# A minibinder on the histidine phosphatase surface

The binder covers a surface of a *Jiangella* histidine phosphatase family protein made mostly of loops and helices. It includes a basic pocket lined with arginines, a pair of neighboring tyrosines, and a small nonpolar patch of proline and methionine. The 70-residue binder lays a five-stranded sheet and its C-terminal tail across these features.

Target sequence: MARTLVLIRHAKAASPGGLPDHERPLAGQGRRDAPVAGRWLRSQGVSPQVAIVSGAVRTRQTYRLLAAELADPPEPVVTDDVYYAGAGDLLELVRALPVEASSAMVVAHNPGIGMLAGALDDGTSQVPAGDRPRGGFPTSSVAVFSVDGDWAAVDPGAARLVAFTVARG

Starting binder: MKVLDKKTYKFGNITVEQTRLETSKGEPKYRIMIRIKEKKNGKEKDYYYLIIIEIVNGKIEVSFYRTDDN

Backbone model:
């Protein structure tokens, strides 16, 4: 049974001023970009059943804005485990997804989210390696993977990159 | 993950946020985010660097990343 995994880096955030990093909100551009990610996902026929979202303001705002463009968005699971997560931590979160969910989304931060996207890619997709951002996963990157088998068995190199965009409004 | 301590240091245009964590295995982890505010070509820009210190397979690992989290 094929499952869909969507990996998203939050949209552009504002300079913090005096705020802690965790509290940085989206910039104006980020607020324009996040709905585009949602509309693009809808155009791809993606309807996540589970969304795991970092507790940072910018990731929560990104999800809220993109979810408004989805037909039936799930209530997000908001956790700071994602805020502190590296790629390996994020992989463990994917492995812990509910067995009944055939589609899931993770909204997170670099470097972890970009490294996870790179690590999962089995290299067989029609998306050329040269079209992916070198050295990064820019804000509002949305990567859609197909995963065969159970969430618990997902390993590096075990997913096919089906679609990718950098959302800009 | 469990947050054990958080400290913020400021050195002019540099801000350092250090978080000391305990993993689910009870192992220590440090996440050190360094933000550098810079004016370049008349525009303000933030640069972010991340240092991760953690236990991997019983050994201390130190990782350094440049991240543009703007």
């Amino acid at each position: 049974m094929a499952r869909t995994l969507v990996l998203i880096r939050h949209a552009k955030a504002a300079s913090p001023g005096g705020l802690p990093d965790h509290e940085r909100p989206l910039a104006g551009q980020g607020r324009r970009d996040a709905p585009v990610a949602g509309r693009w996902l809808r155009s791809q026929g993606v309807s996540p059943q589970v969304a795991i979202v970092s507790g940072a303001v910018r990731t929560r705002q990104t999800y809220r804005l993109l979810a408004a463009e989805l037909a039936d968005p799930p209530e997000p699971v908001v956790t700071d485990d994602v805020y502190y997560a590296g790629a390996g931590d994020l992989l463990e979160l994917v492995r812990a997804l509910p067995v009944e969910a055939s589609s899931a989304m993770v909204v997170a931060h670099n470097p972890g989210i970009g490294m996870l996207a790179g690590a999962l890619d089995d290299g067989t997709s029609q998306v050329p390696a040269g079209d992916r951002p070198r050295g990064g996963f820019p804000t509002s990157s949305v990567a859609v993977f197909s995963v065969d088998g159970d969430w618990a068995a997902v390993d590096p190199g075990a997913a096919r990159l089906v679609a990718f965009t950098v959302a800009r409004g | 993950m469990k947050v054990l301590d958080k400290k913020t240091y400021k050195f002019g245009n540099i801000t350092v946020e250090q978080t000391r964590l305990e993993t689910s295995k009870g192992e220590p982890k440090y996440r050190i985010m360094i933000r550098i505010k810079e004016k370049k070509n008349g525009k303000e820009k933030d640069y972010y660097y991340l240092i991760i210190i953690e236990i991997v397979n019983g050994k201390i690992e130190v990782s350094f990343y440049r991240t543009d989290d703007n």

All structures and outcomes here come from a structural model, and however plausible, they remain unverified predictions. Each round edits the running best and is compared with it. Target residues are labeled as such, and all others belong to the binder.

## The tail and the sheet near target D21 and R24

Round 1 tries M33L+D69R, which is predicted to be neutral. On strand 3, leucine rests against target D21 as methionine does. In the tail, D69 forms salt bridges with target R9, R24 and R58 and a hydrogen bond with target H10, whereas R69 makes only a backbone hydrogen bond to target R9. The contacts do not explain why this charge reversal costs so little. The starting design remains the running best.

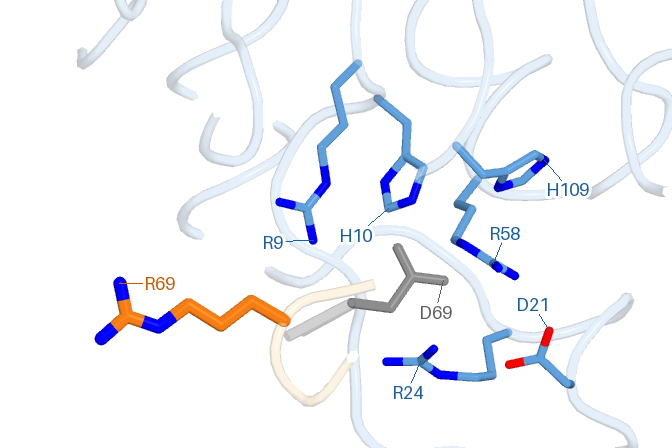
D69R near target R9, H10, D21, R24 and R58, with the old side chain gray, the new one orange and target residues blue. Throughout, dashed lines are the polar contacts of just the one model drawn; a bond that most other predictions lack is treated as absent in the text.

With E17N+Y48F in round 2, predicted affinity falls sharply. E17, on strand 2, lies against target P20 and D21 and hydrogen-bonds to the latter's backbone. Y48, on strand 4, both touches and hydrogen-bonds to target R24. Asparagine shortens the first side chain and phenylalanine removes the second's hydroxyl, but the variant has no reliable placement, so neither change can be singled out.

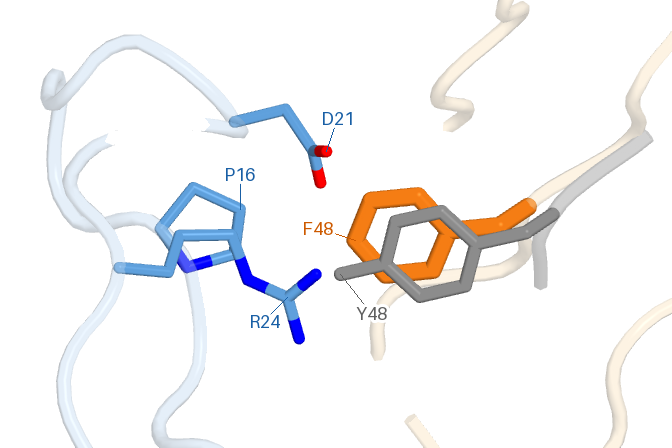
Y48F beside target P16, D21 and R24.

Round 3, K29H+Y48E, is also expected to hurt badly. K29, on strand 3, forms a salt bridge with target D89 and a hydrogen bond to the backbone of target Y84. Histidine is shorter and mostly uncharged. Glutamate at 48 could in principle pair with target R24, but gives up the ring. Again the model finds no convincing binding mode.

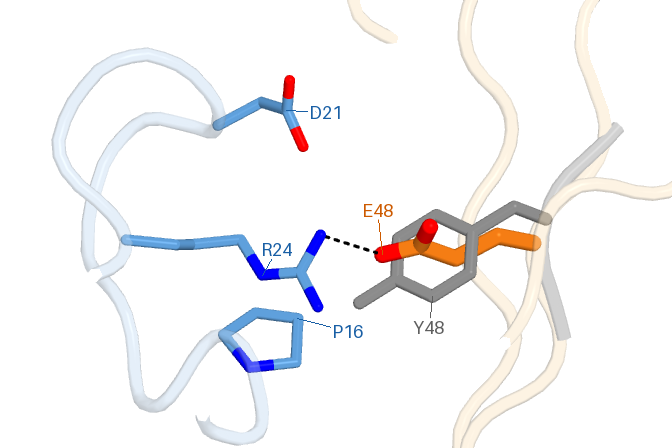
Y48E beside target P16, D21 and R24.

## Around target P111 and M115

Round 4 makes Y65L, and predicted affinity decreases. Y65, on strand 5, spans target P111 and M115, while leucine touches target N110 and P111 and misses the methionine. D68 loses its backbone hydrogen bond to target R9, although K6 gains a hydrogen bond to target Y84. The ring probably covers this patch better than a short, branched chain.

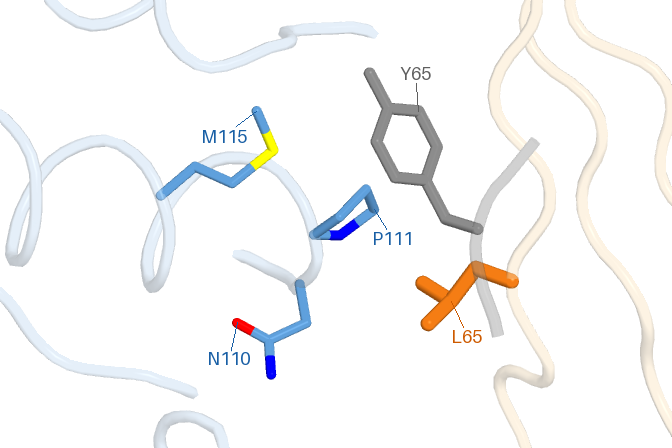
Y65L with target N110, P111 and M115.

L50W, in round 5, is predicted to be deleterious. Both side chains meet target P111 from strand 4, and T67 and D69 pick up contacts. However, E17 loses its hold on target D21, and D46 its hydrogen bond to target S15. The bulky indole may shift the sheet at the expense of these more distant contacts.

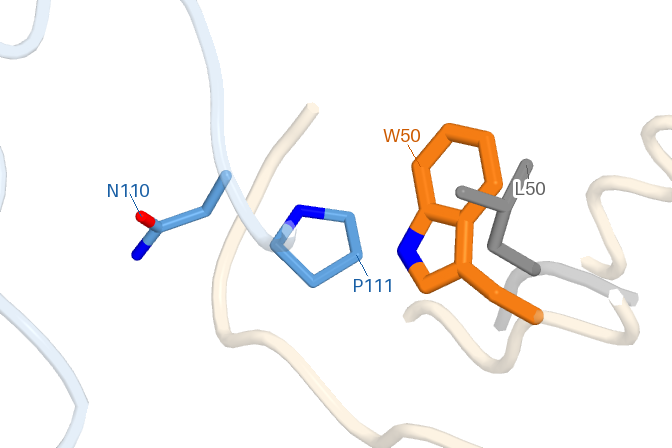
L50W next to target N110 and P111.

In round 6, Y65Q+D68P brings a large drop in predicted affinity. Glutamine, like leucine, reaches target N110 and P111 but not M115. Proline restricts the tail's backbone, and the hydrogen bond from position 68 to target R9 disappears. The E17 contacts with target D21 and the D46 bond to target S15 also go, despite new bonds from R31 to target D21 and Y83. Either edit could contribute.

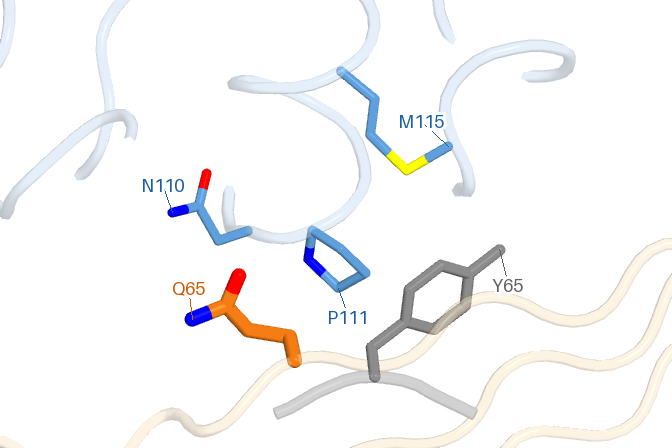
Y65Q with target N110, P111 and M115.

## The tyrosine pair and neighboring contacts

Round 7 combines L21V+M33I and is expected to hurt. V21, on strand 2, still touches target Y84, and I33 still touches target D21. The losses lie elsewhere: R35 leaves target P16, D46 loses its bond to target S15, and Y65 leaves target M115. R31 hydrogen-bonds to target Y83 but approaches the like-charged target R58. The shorter, β-branched side chains may change how the sheet sits.

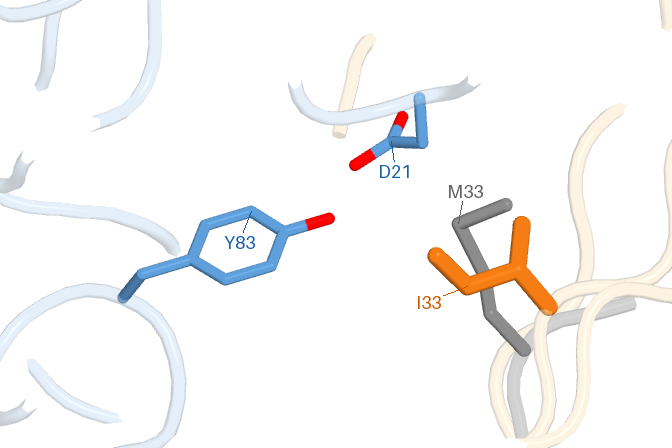
M33I near target D21 and Y83.

Predicted affinity falls with R31Q in round 8. From strand 3, arginine lies against both target Y83 and Y84, while glutamine keeps only the latter. A long side chain with a flat, cationic tip suits aromatic rings, which likely explains the preference.

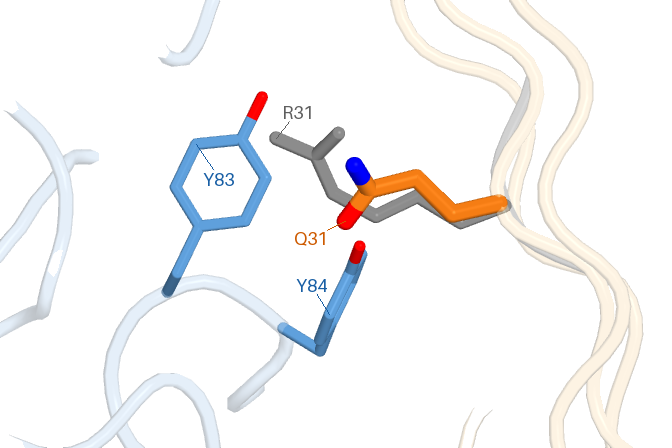
R31Q beside target Y83 and Y84.

Round 9, V3L+Y65W, is predicted to be deleterious. V3, on strand 1, sits against target Y84, which the larger leucine only grazes. Tryptophan retains the contacts with target P111 and M115, while E17 no longer rests on target D21. Extra bulk brings no evident gain, though the edits cannot be separated.

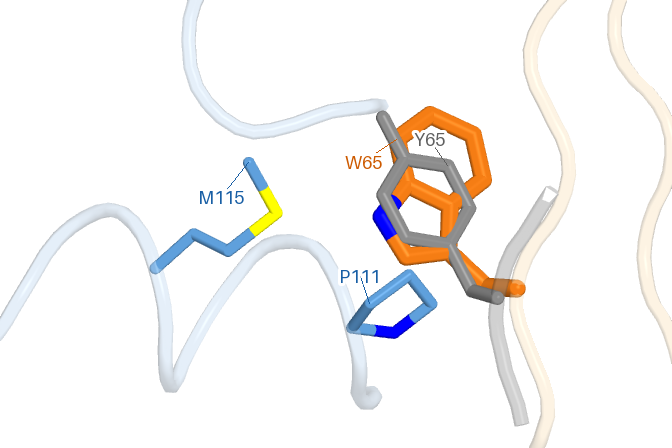
W65, from the Y65W edit, with target P111 and M115.

For R31K+D69S in round 10, predicted affinity decreases steeply. Lysine touches target Y84 and hydrogen-bonds to the backbone of target Y83, but loses the packing against that residue. Serine merely brushes the basic pocket, without the aspartate's salt bridges. Since round 1 tolerates losing those bridges, they are unlikely to be the whole explanation, and the loss of arginine at 31 may matter, as in round 8.

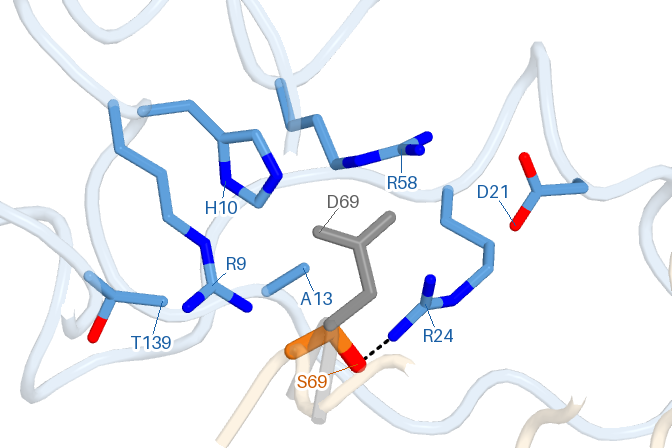
D69S among target R9, H10, A13, D21, R24, R58 and T139.

## The approaches to the basic pocket

Round 11 tests E17K+Y48L, which is predicted to be strongly deleterious. It reverses the charge beside target P20 and D21 and removes the ring lying on target R24. No dependable complex emerges, so the source of the damage is uncertain.

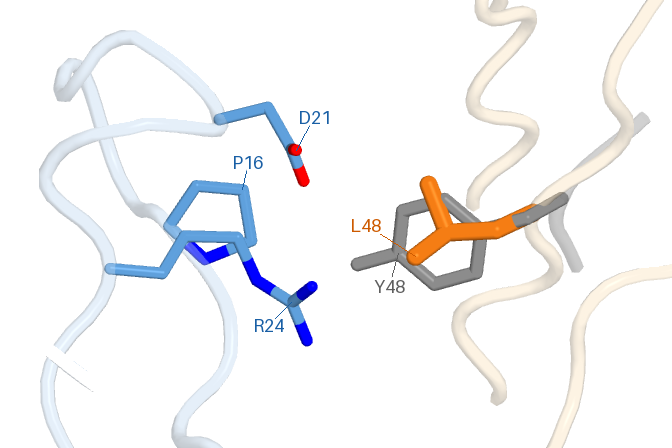
Y48L, laid onto the earlier design's pose, near target P16, D21 and R24.

With Y48F+T67I in round 12, predicted affinity increases. F48 gives up the hydrogen bond to target R24 but stays against it and also touches target P16. On strand 5, T67 makes only glancing contact, whereas isoleucine settles against target N110 and P111. D69 trades its salt bridge with target R9 for a backbone hydrogen bond. Better nonpolar packing plausibly accounts for the gain, and both edits enter the running best. The hydroxyl at 48 appears dispensable here, which casts suspicion on E17N in round 2.

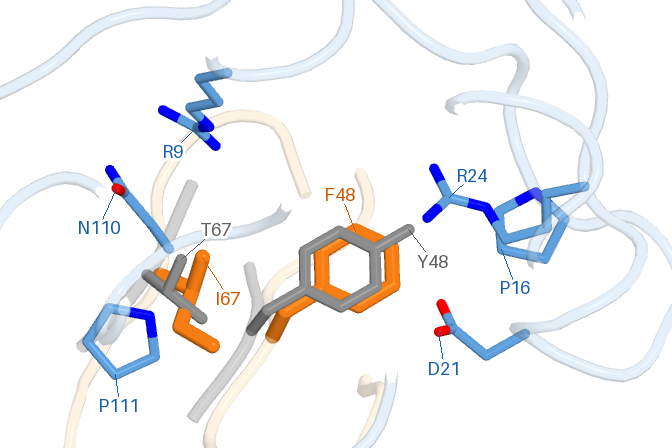
Y48F+T67I with target R9, P16, D21, R24, N110 and P111.

Round 13, D46M+I67H, is expected to hurt considerably. On strand 4, methionine keeps the contact with target P16 but cannot replace the aspartate's hydrogen bond to target S15. The more polar histidine touches target N110 but leaves P111. D69 regains its salt bridge with target R9, while losing its backbone bond there and a salt bridge with target K12. Both edited positions give something up, and their shares are unknown.

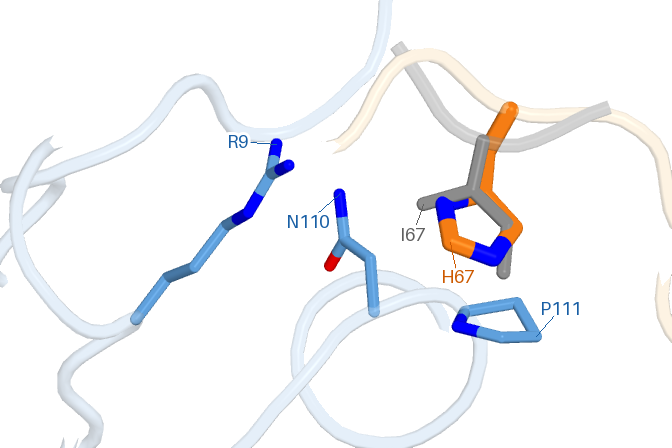
I67H near target R9, N110 and P111.

## Strand 1, target D89 and the tail

T8F, in round 14, is predicted to be beneficial and is carried forward. Neither side chain makes steady contact with the target from strand 1, and the only interface change is the loss of D69's backbone hydrogen bond to target R9. The contacts do not explain the gain, though an effect on the binder's own fold is possible.

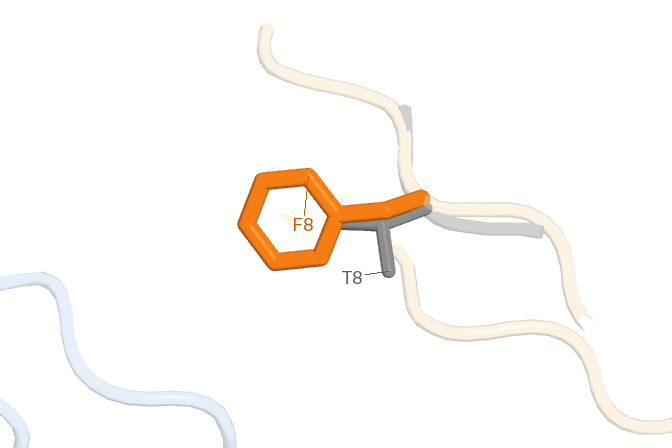
T8F, with no target residue close enough to be drawn.

Round 15 introduces K29W+D68A, and predicted affinity falls a long way. In the running best, K29 forms a salt bridge with target D89, and D68 with target R9. Neither replacement carries a charge, and the model cannot place the variant with confidence. Losing either ion pair, or adding tryptophan's bulk, could be responsible.

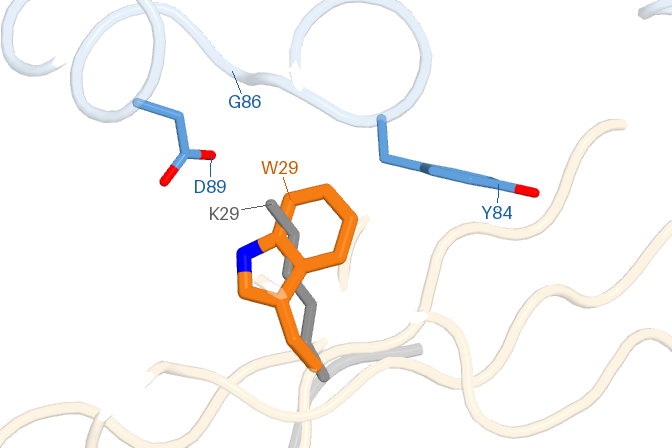
K29W, laid onto the earlier design's pose, near target Y84, G86 and D89.

In round 16, K29R+N70D is expected to help. Arginine preserves the salt bridge with target D89. N70 hydrogen-bonds to target R9, whereas D70 forms salt bridges with target R9, R24 and R58 and a hydrogen bond with target H10. It keeps the backbone bond to target A13, although it lies near the like-charged target D21. Nearby, R35, D46 and F48 leave target P16, and K37 bonds to the backbone of target S15. An acid in the basic pocket is a plausible source of the gain, but the edits are not tested separately. Both are kept.

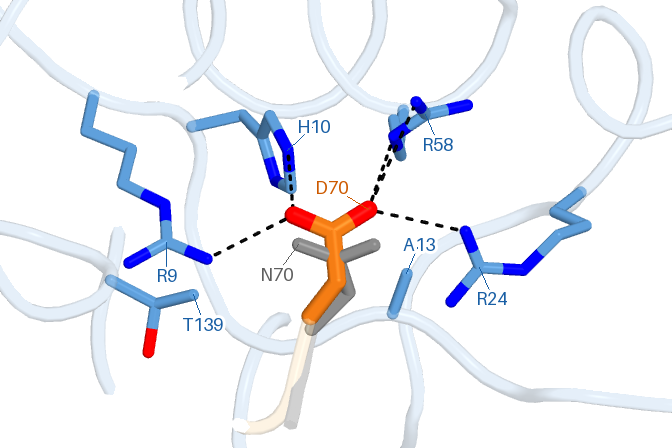
N70D among target R9, H10, A13, R24, R58 and T139.

## What the target favors

The best design overall carries T8F+K29R+Y48F+T67I+N70D. Its predicted affinity is far above that of the start, and its interface is modeled with confidence.

Final binder: MKVLDKKFYKFGNITVEQTRLETSKGEPRYRIMIRIKEKKNGKEKDYFYLIIIEIVNGKIEVSFYRIDDD

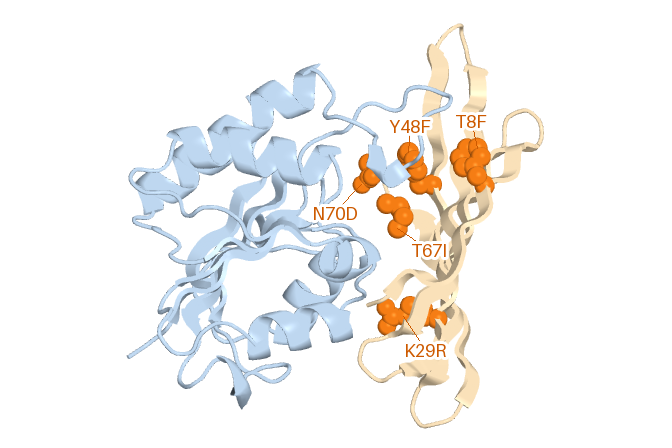
The final complex, with the target pale blue, the binder pale orange and side chains that differ from the start as orange spheres.

The predictions favor an acidic tail, with D70 among target R9, R24 and R58, D69 paired with target K12, and the D68 backbone bonded to target R9. At the tyrosine pair they favor R31, with V3, T19 and L21 around target Y84 and a long cation at 29 for target D89. The patch at target P111 and M115 suits L50, Y65 and I67. An aromatic ring at 48 lies on target R24, E17 holds the target D21 backbone, and D46 bonds to target S15. Phenylalanine is preferred at 8, away from the interface.

The clearest edits to avoid are R31Q, L50W and Y65L, each predicted to hurt on its own. Replacing E17, or removing the charge at 29 or the ring at 48, also looks risky, though that evidence comes only from paired edits.